Substitutions in an Antibody Against a PaaX-like Domain

The starting design is an antibody Fv set against a mostly helical face of its target, a transcriptional repressor PaaX-like C-terminal domain-containing protein from Candidatus Shapirobacteria. All structures are computed, and each effect on binding is judged from a predicted interface, not measured.

Target sequence: MRQEKFADEERLNDSILISSLGKDGTIGNQDLSDLLVNVYKLTDLNEKYKNYILTVKENKSTKEQLIFHYLNILGNDPQLPFPLLPEWWLGNTAFKHFYKISH

Starting design: VH: QVQLQESGGDLVKPGGSLRLSCAASGFTSSSHIDNWVRQAPGKGLEWLSSINRDGNNINYADSVKGRFTISRDNAKNSLYLQMNSLRAEDTAVYYCAREELTSSSGFGLDYWGQGTLVTVSS VL: QSALTQPPSASGSPGQSVTISCTGTSSDVEGFGFVSWYQQHPGKAPKLMIYEHSKRPSGVPDRFSGSKSGNTASLTVSGLQAEDEADYFCSSDTYDFTYVFGGGTKLTVL

Here is the predicted structure of the unmutated complex.
Amino acid sequence: MRQEKFADEERLNDSILISSLGKDGTIGNQDLSDLLVNVYKLTDLNEKYKNYILTVKENKSTKEQLIFHYLNILGNDPQLPFPLLPEWWLGNTAFKHFYKISH
Amino acid sequence: QVQLQESGGDLVKPGGSLRLSCAASGFTSSSHIDNWVRQAPGKGLEWLSSINRDGNNINYADSVKGRFTISRDNAKNSLYLQMNSLRAEDTAVYYCAREELTSSSGFGLDYWGQGTLVTVSS
Amino acid sequence: QSALTQPPSASGSPGQSVTISCTGTSSDVEGFGFVSWYQQHPGKAPKLMIYEHSKRPSGVPDRFSGSKSGNTASLTVSGLQAEDEADYFCSSDTYDFTYVFGGGTKLTVL
């Protein structure tokens, strides 16, 4: 449980956005994106999406196993808006595979 | 230590058939996708087909779909490309290439063979 | 059909840096999948130089670097050496488990 360490992670995100709007261009989209990568550990989350895509390509798992795999990753994803995500983000690619498997 | 080696390239008339082989050696038992890629003389690389280790994820480029069939024999560590209805534009060096699917690799063709020449000419 | 556009040639003097671009034609903001770069000397098989946009396989010098911004991937060769004269191909995997290659760039060392 990370509540006491990041109890205000959602509120920190809102504070960063409000601060950016209140500042005279001090934080650009790239600077904010770099900060959010560290705050939300997006590199680690992105590796989980990469491993999901690898598991799909391997095609050894059942449909149910692939669905559970994706949903387990998604459950820990803050689901930041596109402008806040880094250019290397794999979540969209992973979602397209999940959508194809689920439907 | 690891090696991919193509064989079976030959001179064939248009409309003919040819089967290429690719022997893999020195690889550890790992998850991978094997690929065929060709290169016409003086031209760039063209991806043709892929097959995963279990043979249940097979894909083809539109240019060869319906004419070429990829297959594998895991007991022999071998990859095959059956080429039918050959055309002059199929003249190329044919490479096999392996994508290893690990957390420290993947999404790139890590290993390549030396290539085998297929010439389609009347 | 290729969806990846590369300049047909690039050149530089020894010790300089050269950047080769690779641009997707997709209208999707996601662009292409994972970008890789291959070096090919005449008569030789291609060699993987960069995978996952910017990662180097073991044994590839760090003077080879890759990046991606939007629909454009770039390979930068710094500290250019004579042996870097070769053809360079970008590639991307697609959502349908296929690969596409760029048309290739001939790098000349002057």

Numbering is sequential along each chain. The heavy chain covers the target from Lys50 to Asn59, while the light chain reaches across to target Leu90, Lys96 and His97. Both meet at target Lys57, which pairs with heavy Glu99 and light Asp93. Each mutant is built on and compared with the baseline, the best design so far.

What do arginine in place of heavy Ser31 and glutamate in place of heavy Asp54 do to binding?

Result: Predicted binding strengthens, and both join the baseline. In CDR-H1, serine's hydrogen bond to target Glu58 becomes a salt bridge. In CDR-H2, the longer glutamate packs against target Lys60, which aspartate only grazes. Either could supply the gain.

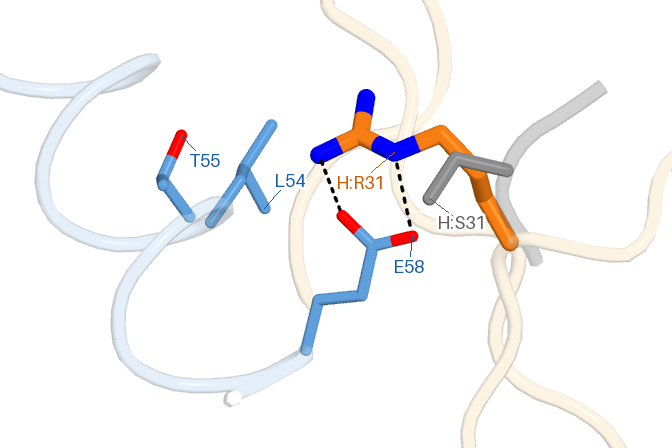
Arginine in place of heavy Ser31 near target Leu54, Thr55 and Glu58, with the old side chain gray, the new orange and the target blue. Throughout, dashed lines are the polar contacts of just the one model drawn; the discussion ignores those that don't recur across predictions.

Where does a mutant with proline in place of heavy Leu101 and glutamine in place of heavy Ser104 land?

Result: About level in predicted binding, so the baseline stays. In CDR-H3, proline keeps leucine's contact with target Leu54 but gives up Lys57 and Glu58, and glutamine loses serine's faint touch on target Lys50. New hydrogen bonds from heavy Arg31 and Asn52 may compensate.

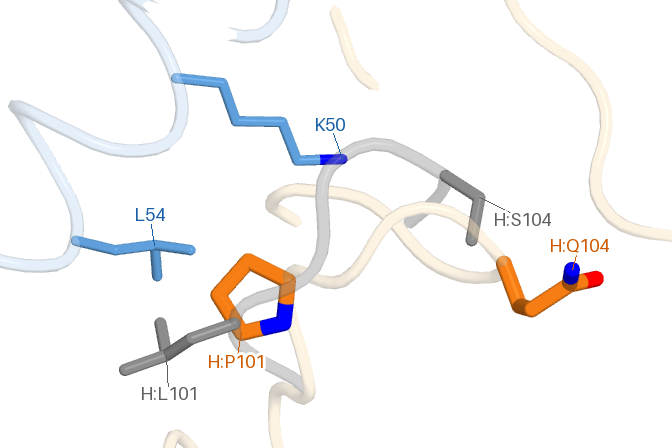
Heavy Pro101 and Gln104 near target Lys50 and Leu54, with the old binder laid onto the new pose.

How does a mutant with valine in place of heavy Arg31 and glycine in place of light Glu30 bind?

Result: Far more weakly, by prediction. Valine still lies against target Glu58 but has no charge to pair with it. Light Glu30, in CDR-L1, has no steady contact in this baseline, so the lost salt bridge is the more visible suspect, though glycine could also loosen its loop.

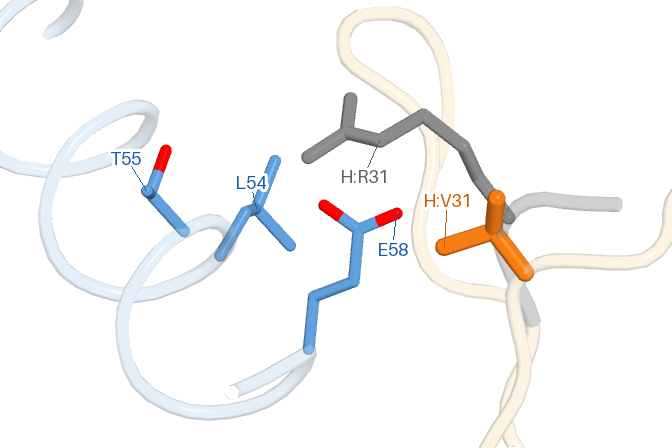
Valine in place of heavy Arg31, with target Leu54, Thr55 and Glu58.

Does tryptophan in place of heavy Glu99 improve the fit?

Result: No, predicted binding worsens greatly, and the mutant is dropped. This CDR-H3 glutamate forms a salt bridge with target Lys57. Tryptophan packs against that lysine and target Leu54, but apparently cannot make up for the missing charge on a lysine enclosed by the interface.

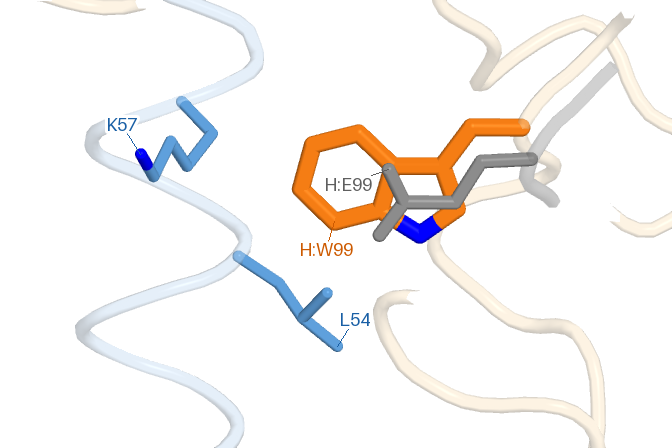
Tryptophan in place of heavy Glu99, with target Leu54 and Lys57.

What follows from lysine in place of heavy Arg31 and leucine in place of light Phe97?

Result: Binding is predicted to weaken. Although positive, lysine only packs against target Glu58, without arginine's salt bridge. In CDR-L3, phenylalanine spans target Val56, Lys57 and His97, whereas leucine reaches only Lys57. Both losses may matter, and neither substitution is kept.

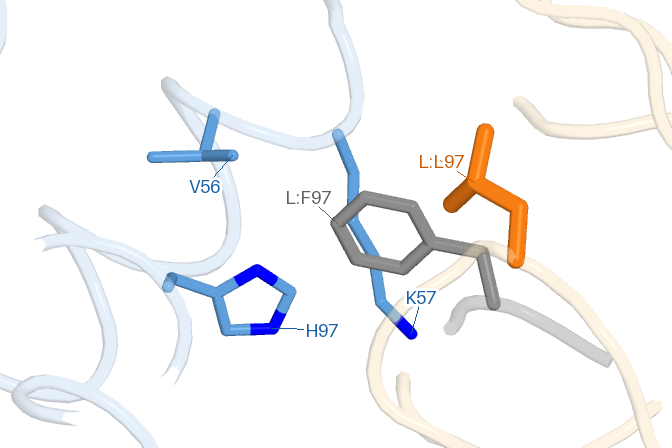
Leucine in place of light Phe97, with target Val56, Lys57 and His97.

Where do asparagine in place of light Gly33 and phenylalanine in place of light Tyr95 put the design?

Result: Above the baseline in predicted binding, so both are carried forward. Position 33 in CDR-L1 makes no steady contact before or after. In CDR-L3, phenylalanine keeps tyrosine's packing on target Lys96 and adds His97. Shedding the hydroxyl may let the ring settle better, though asparagine could help indirectly.

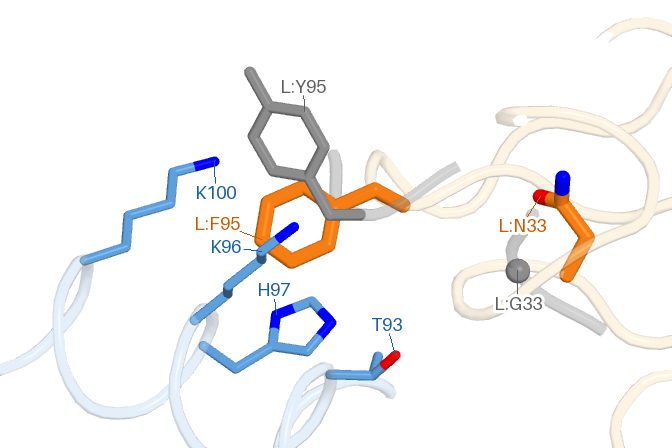
Light Phe95 and Asn33 in place of tyrosine and glycine, with target Thr93, Lys96, His97 and Lys100.

How does a mutant with valine in place of light His53 bind?

Result: More tightly, by prediction, and it becomes the baseline. Neither side chain holds a steady target contact from this CDR-L2 position, so the effect is probably indirect. Light Glu52 no longer sits close to the like-charged target Glu47, and light Asn33 and Phe34 gain packing on target Leu90 and Thr93, respectively.

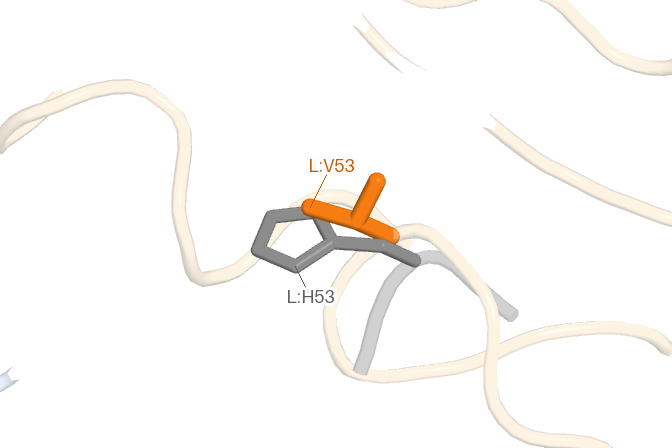
Valine in place of light His53, with no target residue near enough to draw.

Do tryptophan in place of heavy Glu54 and glutamine in place of light Phe95 improve complementarity?

Result: No, predicted binding worsens. Tryptophan rests on target Lys60 as glutamate does, but without the complementary charge. Phenylalanine by now lies against target Lys96, His97 and Lys100, which glutamine only brushes. A flat ring probably suits this patch better than a flexible polar side chain.

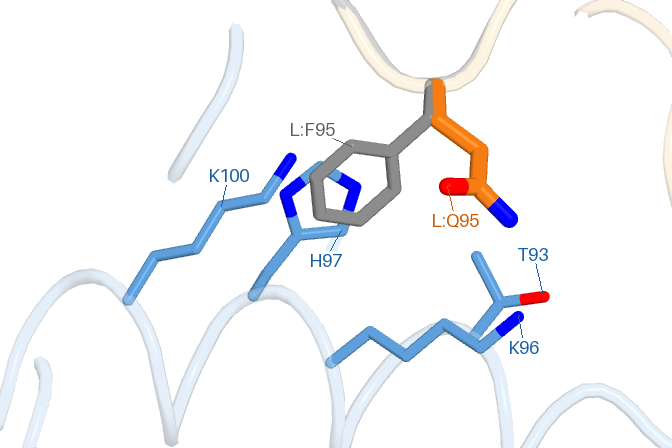
Glutamine in place of light Phe95, with target Thr93, Lys96, His97 and Lys100.

What consequence do lysine in place of heavy Ile33 and threonine in place of light Phe97 have?

Result: Predicted binding becomes far weaker. In CDR-H1, lysine packs on target Lys57 as isoleucine does, but brings a potentially repulsive charge. The small threonine loses the ring's hold on target Val56, Lys57 and His97 altogether. Their shares of the loss cannot be separated.

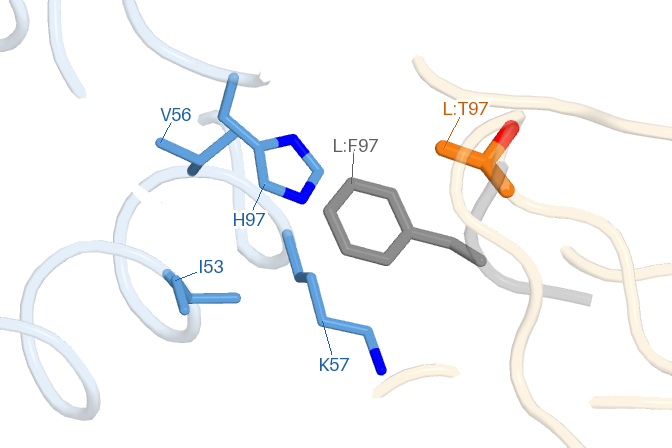
Threonine in place of light Phe97, with target Ile53, Val56, Lys57 and His97.

Where does a mutant with leucine in place of heavy Gly106 and tyrosine in place of light Asp96 land?

Result: Below the baseline in predicted binding. In CDR-H3, leucine packs on target Lys50 and Leu54, where glycine only skims Leu54. In CDR-L3, tyrosine gives up aspartate's salt bridge with target Lys100. The added packing may not repay that loss, or may itself strain the loop.

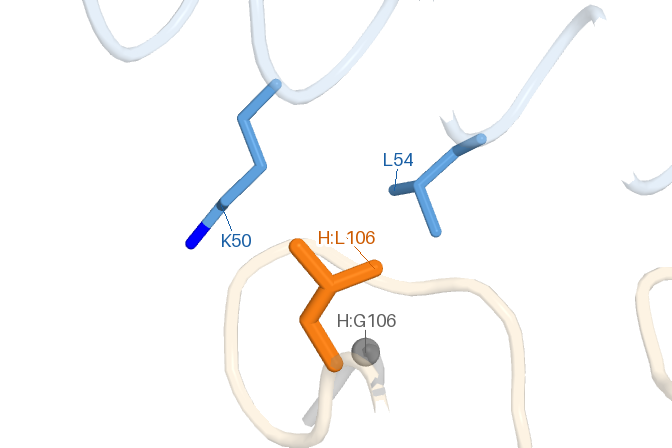
Leucine in place of heavy Gly106, with target Lys50 and Leu54.

How does a mutant with alanine in place of heavy Ile33 and proline in place of light Glu52 bind?

Result: It is expected to bind more weakly. Alanine hardly reaches target Lys57, against which isoleucine packs. In CDR-L2, proline removes glutamate's packing and salt bridge with target Lys50. Each leaves a target lysine less well partnered, which could explain the decline.

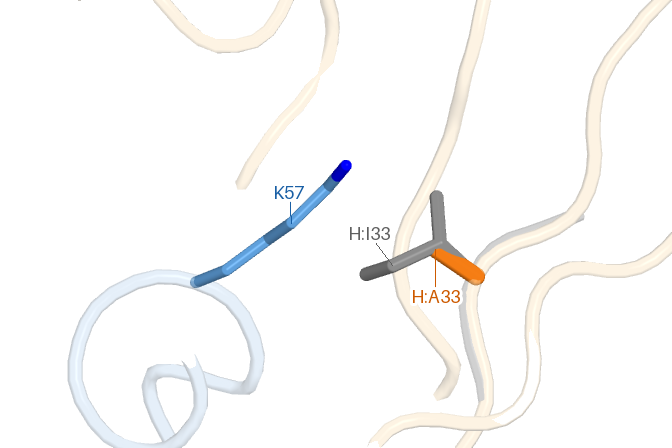
Alanine in place of heavy Ile33, with target Lys57.

Does leucine in place of heavy Gly106 improve the fit when paired with arginine in place of light Tyr99?

Result: No, predicted binding worsens. Leucine again meets target Lys50 and Leu54, while heavy Phe107 loses both, suggesting competition for space. In CDR-L3, arginine puts positive charge near target Lys57, which tyrosine only grazes. Leucine is never tested alone, so its own effect remains uncertain.

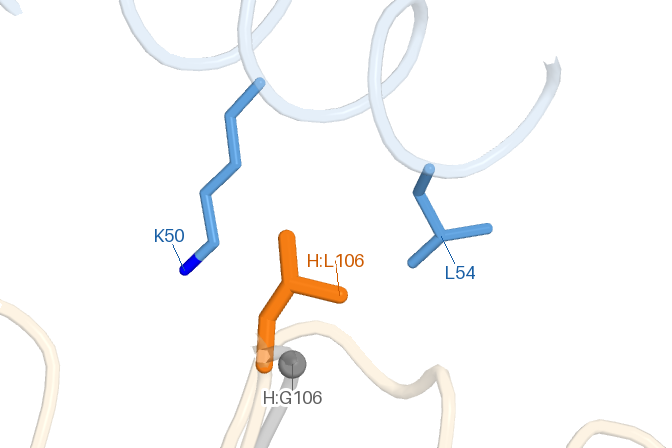
Leucine in place of heavy Gly106 in this pairing, with target Lys50 and Leu54.

What does valine in place of heavy Ile33 do to binding?

Result: Predicted binding is about unchanged, and isoleucine stays. Valine is shorter but similarly branched and hydrophobic, and it preserves the packing on target Lys57. That shared character seems sufficient here.

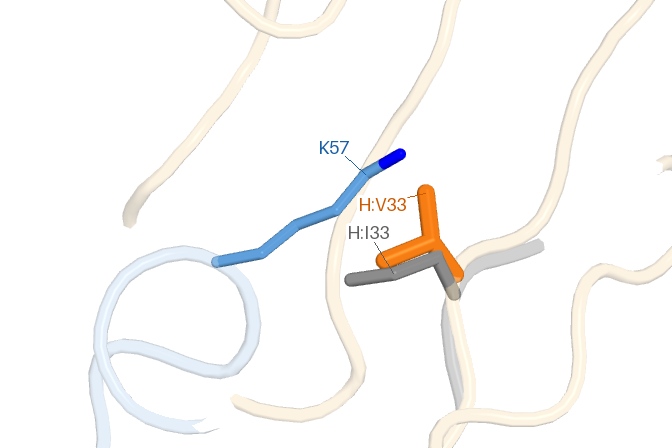
Valine in place of heavy Ile33, with target Lys57.

Where do methionine in place of heavy Leu101 and glycine in place of light Glu30 put the design?

Result: Far below the baseline in predicted binding. Methionine keeps leucine's contact with target Glu58 and adds Leu54, though heavy Ser103 loses its backbone hydrogen bond to target Lys50. Glycine removes the salt bridge that light Glu30 makes with target Lys96 in this baseline. Both mutants with this glycine fare very poorly, which suggests the glutamate matters without proving it.

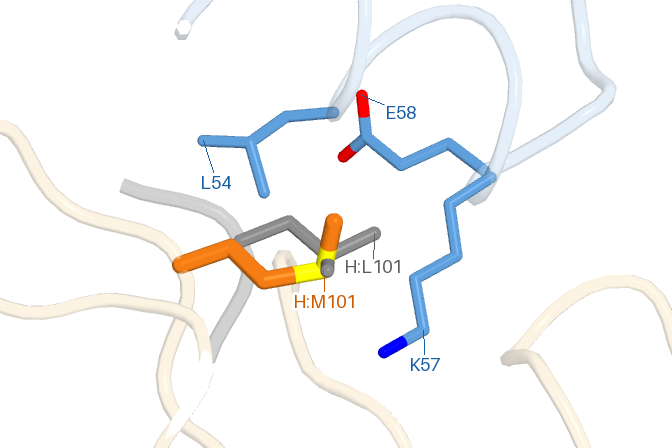
Methionine in place of heavy Leu101, with target Leu54, Lys57 and Glu58.

How does a mutant with isoleucine in place of light Val29 bind?

Result: Much like the baseline, by prediction, so valine remains. Neither side chain makes steady target contact from this CDR-L1 position, and the extra carbon appears to be tolerated.

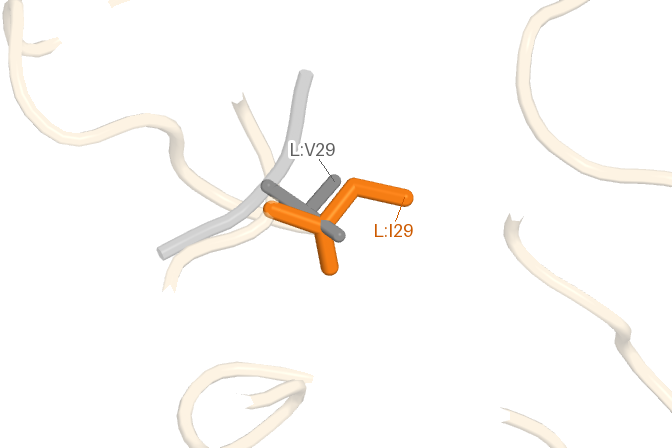
Isoleucine in place of light Val29, with no target residue near enough to draw.

The best design overall carries heavy Arg31 and Glu54 with light Asn33, Val53 and Phe95. Its modelled interface is confident, and it is predicted to bind far better than the start.

Final design: VH: QVQLQESGGDLVKPGGSLRLSCAASGFTSSRHIDNWVRQAPGKGLEWLSSINREGNNINYADSVKGRFTISRDNAKNSLYLQMNSLRAEDTAVYYCAREELTSSSGFGLDYWGQGTLVTVSS VL: QSALTQPPSASGSPGQSVTISCTGTSSDVEGFNFVSWYQQHPGKAPKLMIYEVSKRPSGVPDRFSGSKSGNTASLTVSGLQAEDEADYFCSSDTFDFTYVFGGGTKLTVL

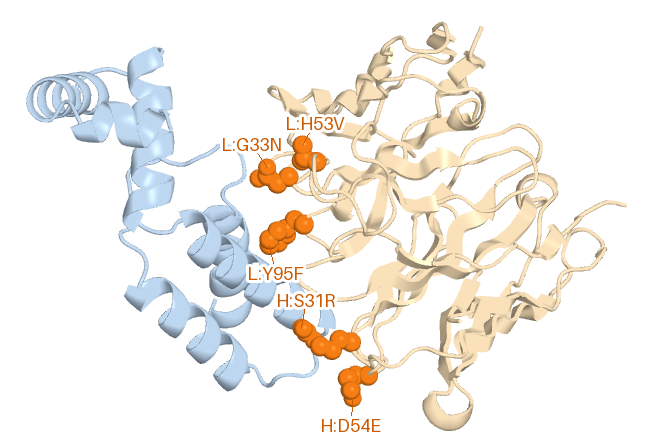
The whole final complex, with the target pale blue, the binder pale orange and side chains that differ from the start as orange spheres.

The predictions favor acidic partners for this target's lysines: heavy Glu99 and light Asp93 for Lys57, light Glu52 for Lys50, light Glu30 for Lys96 and light Asp96 for Lys100. Of these, only heavy Glu99 is tested alone. Target Glu58 appears best served by arginine at heavy 31, while heavy Glu54 rests against target Lys60.

They also favor phenylalanines at light 95 and 97, covering target Val56, Lys57, Lys96, His97 and Lys100, and isoleucine or valine at heavy 33. Heavy Phe107 lies over target Lys50, Ile53 and Leu54, and heavy Asn52, Asn56 and Asn57 hydrogen bond to the target backbone from Lys57 to Asn59. Valine is preferred to histidine at light 53, despite making no steady contact. The changes to avoid, judged mostly from paired substitutions, are removing salt bridges, shrinking the aromatic rings, adding positive charge beside target Lys57 and possibly adding bulk at heavy 106.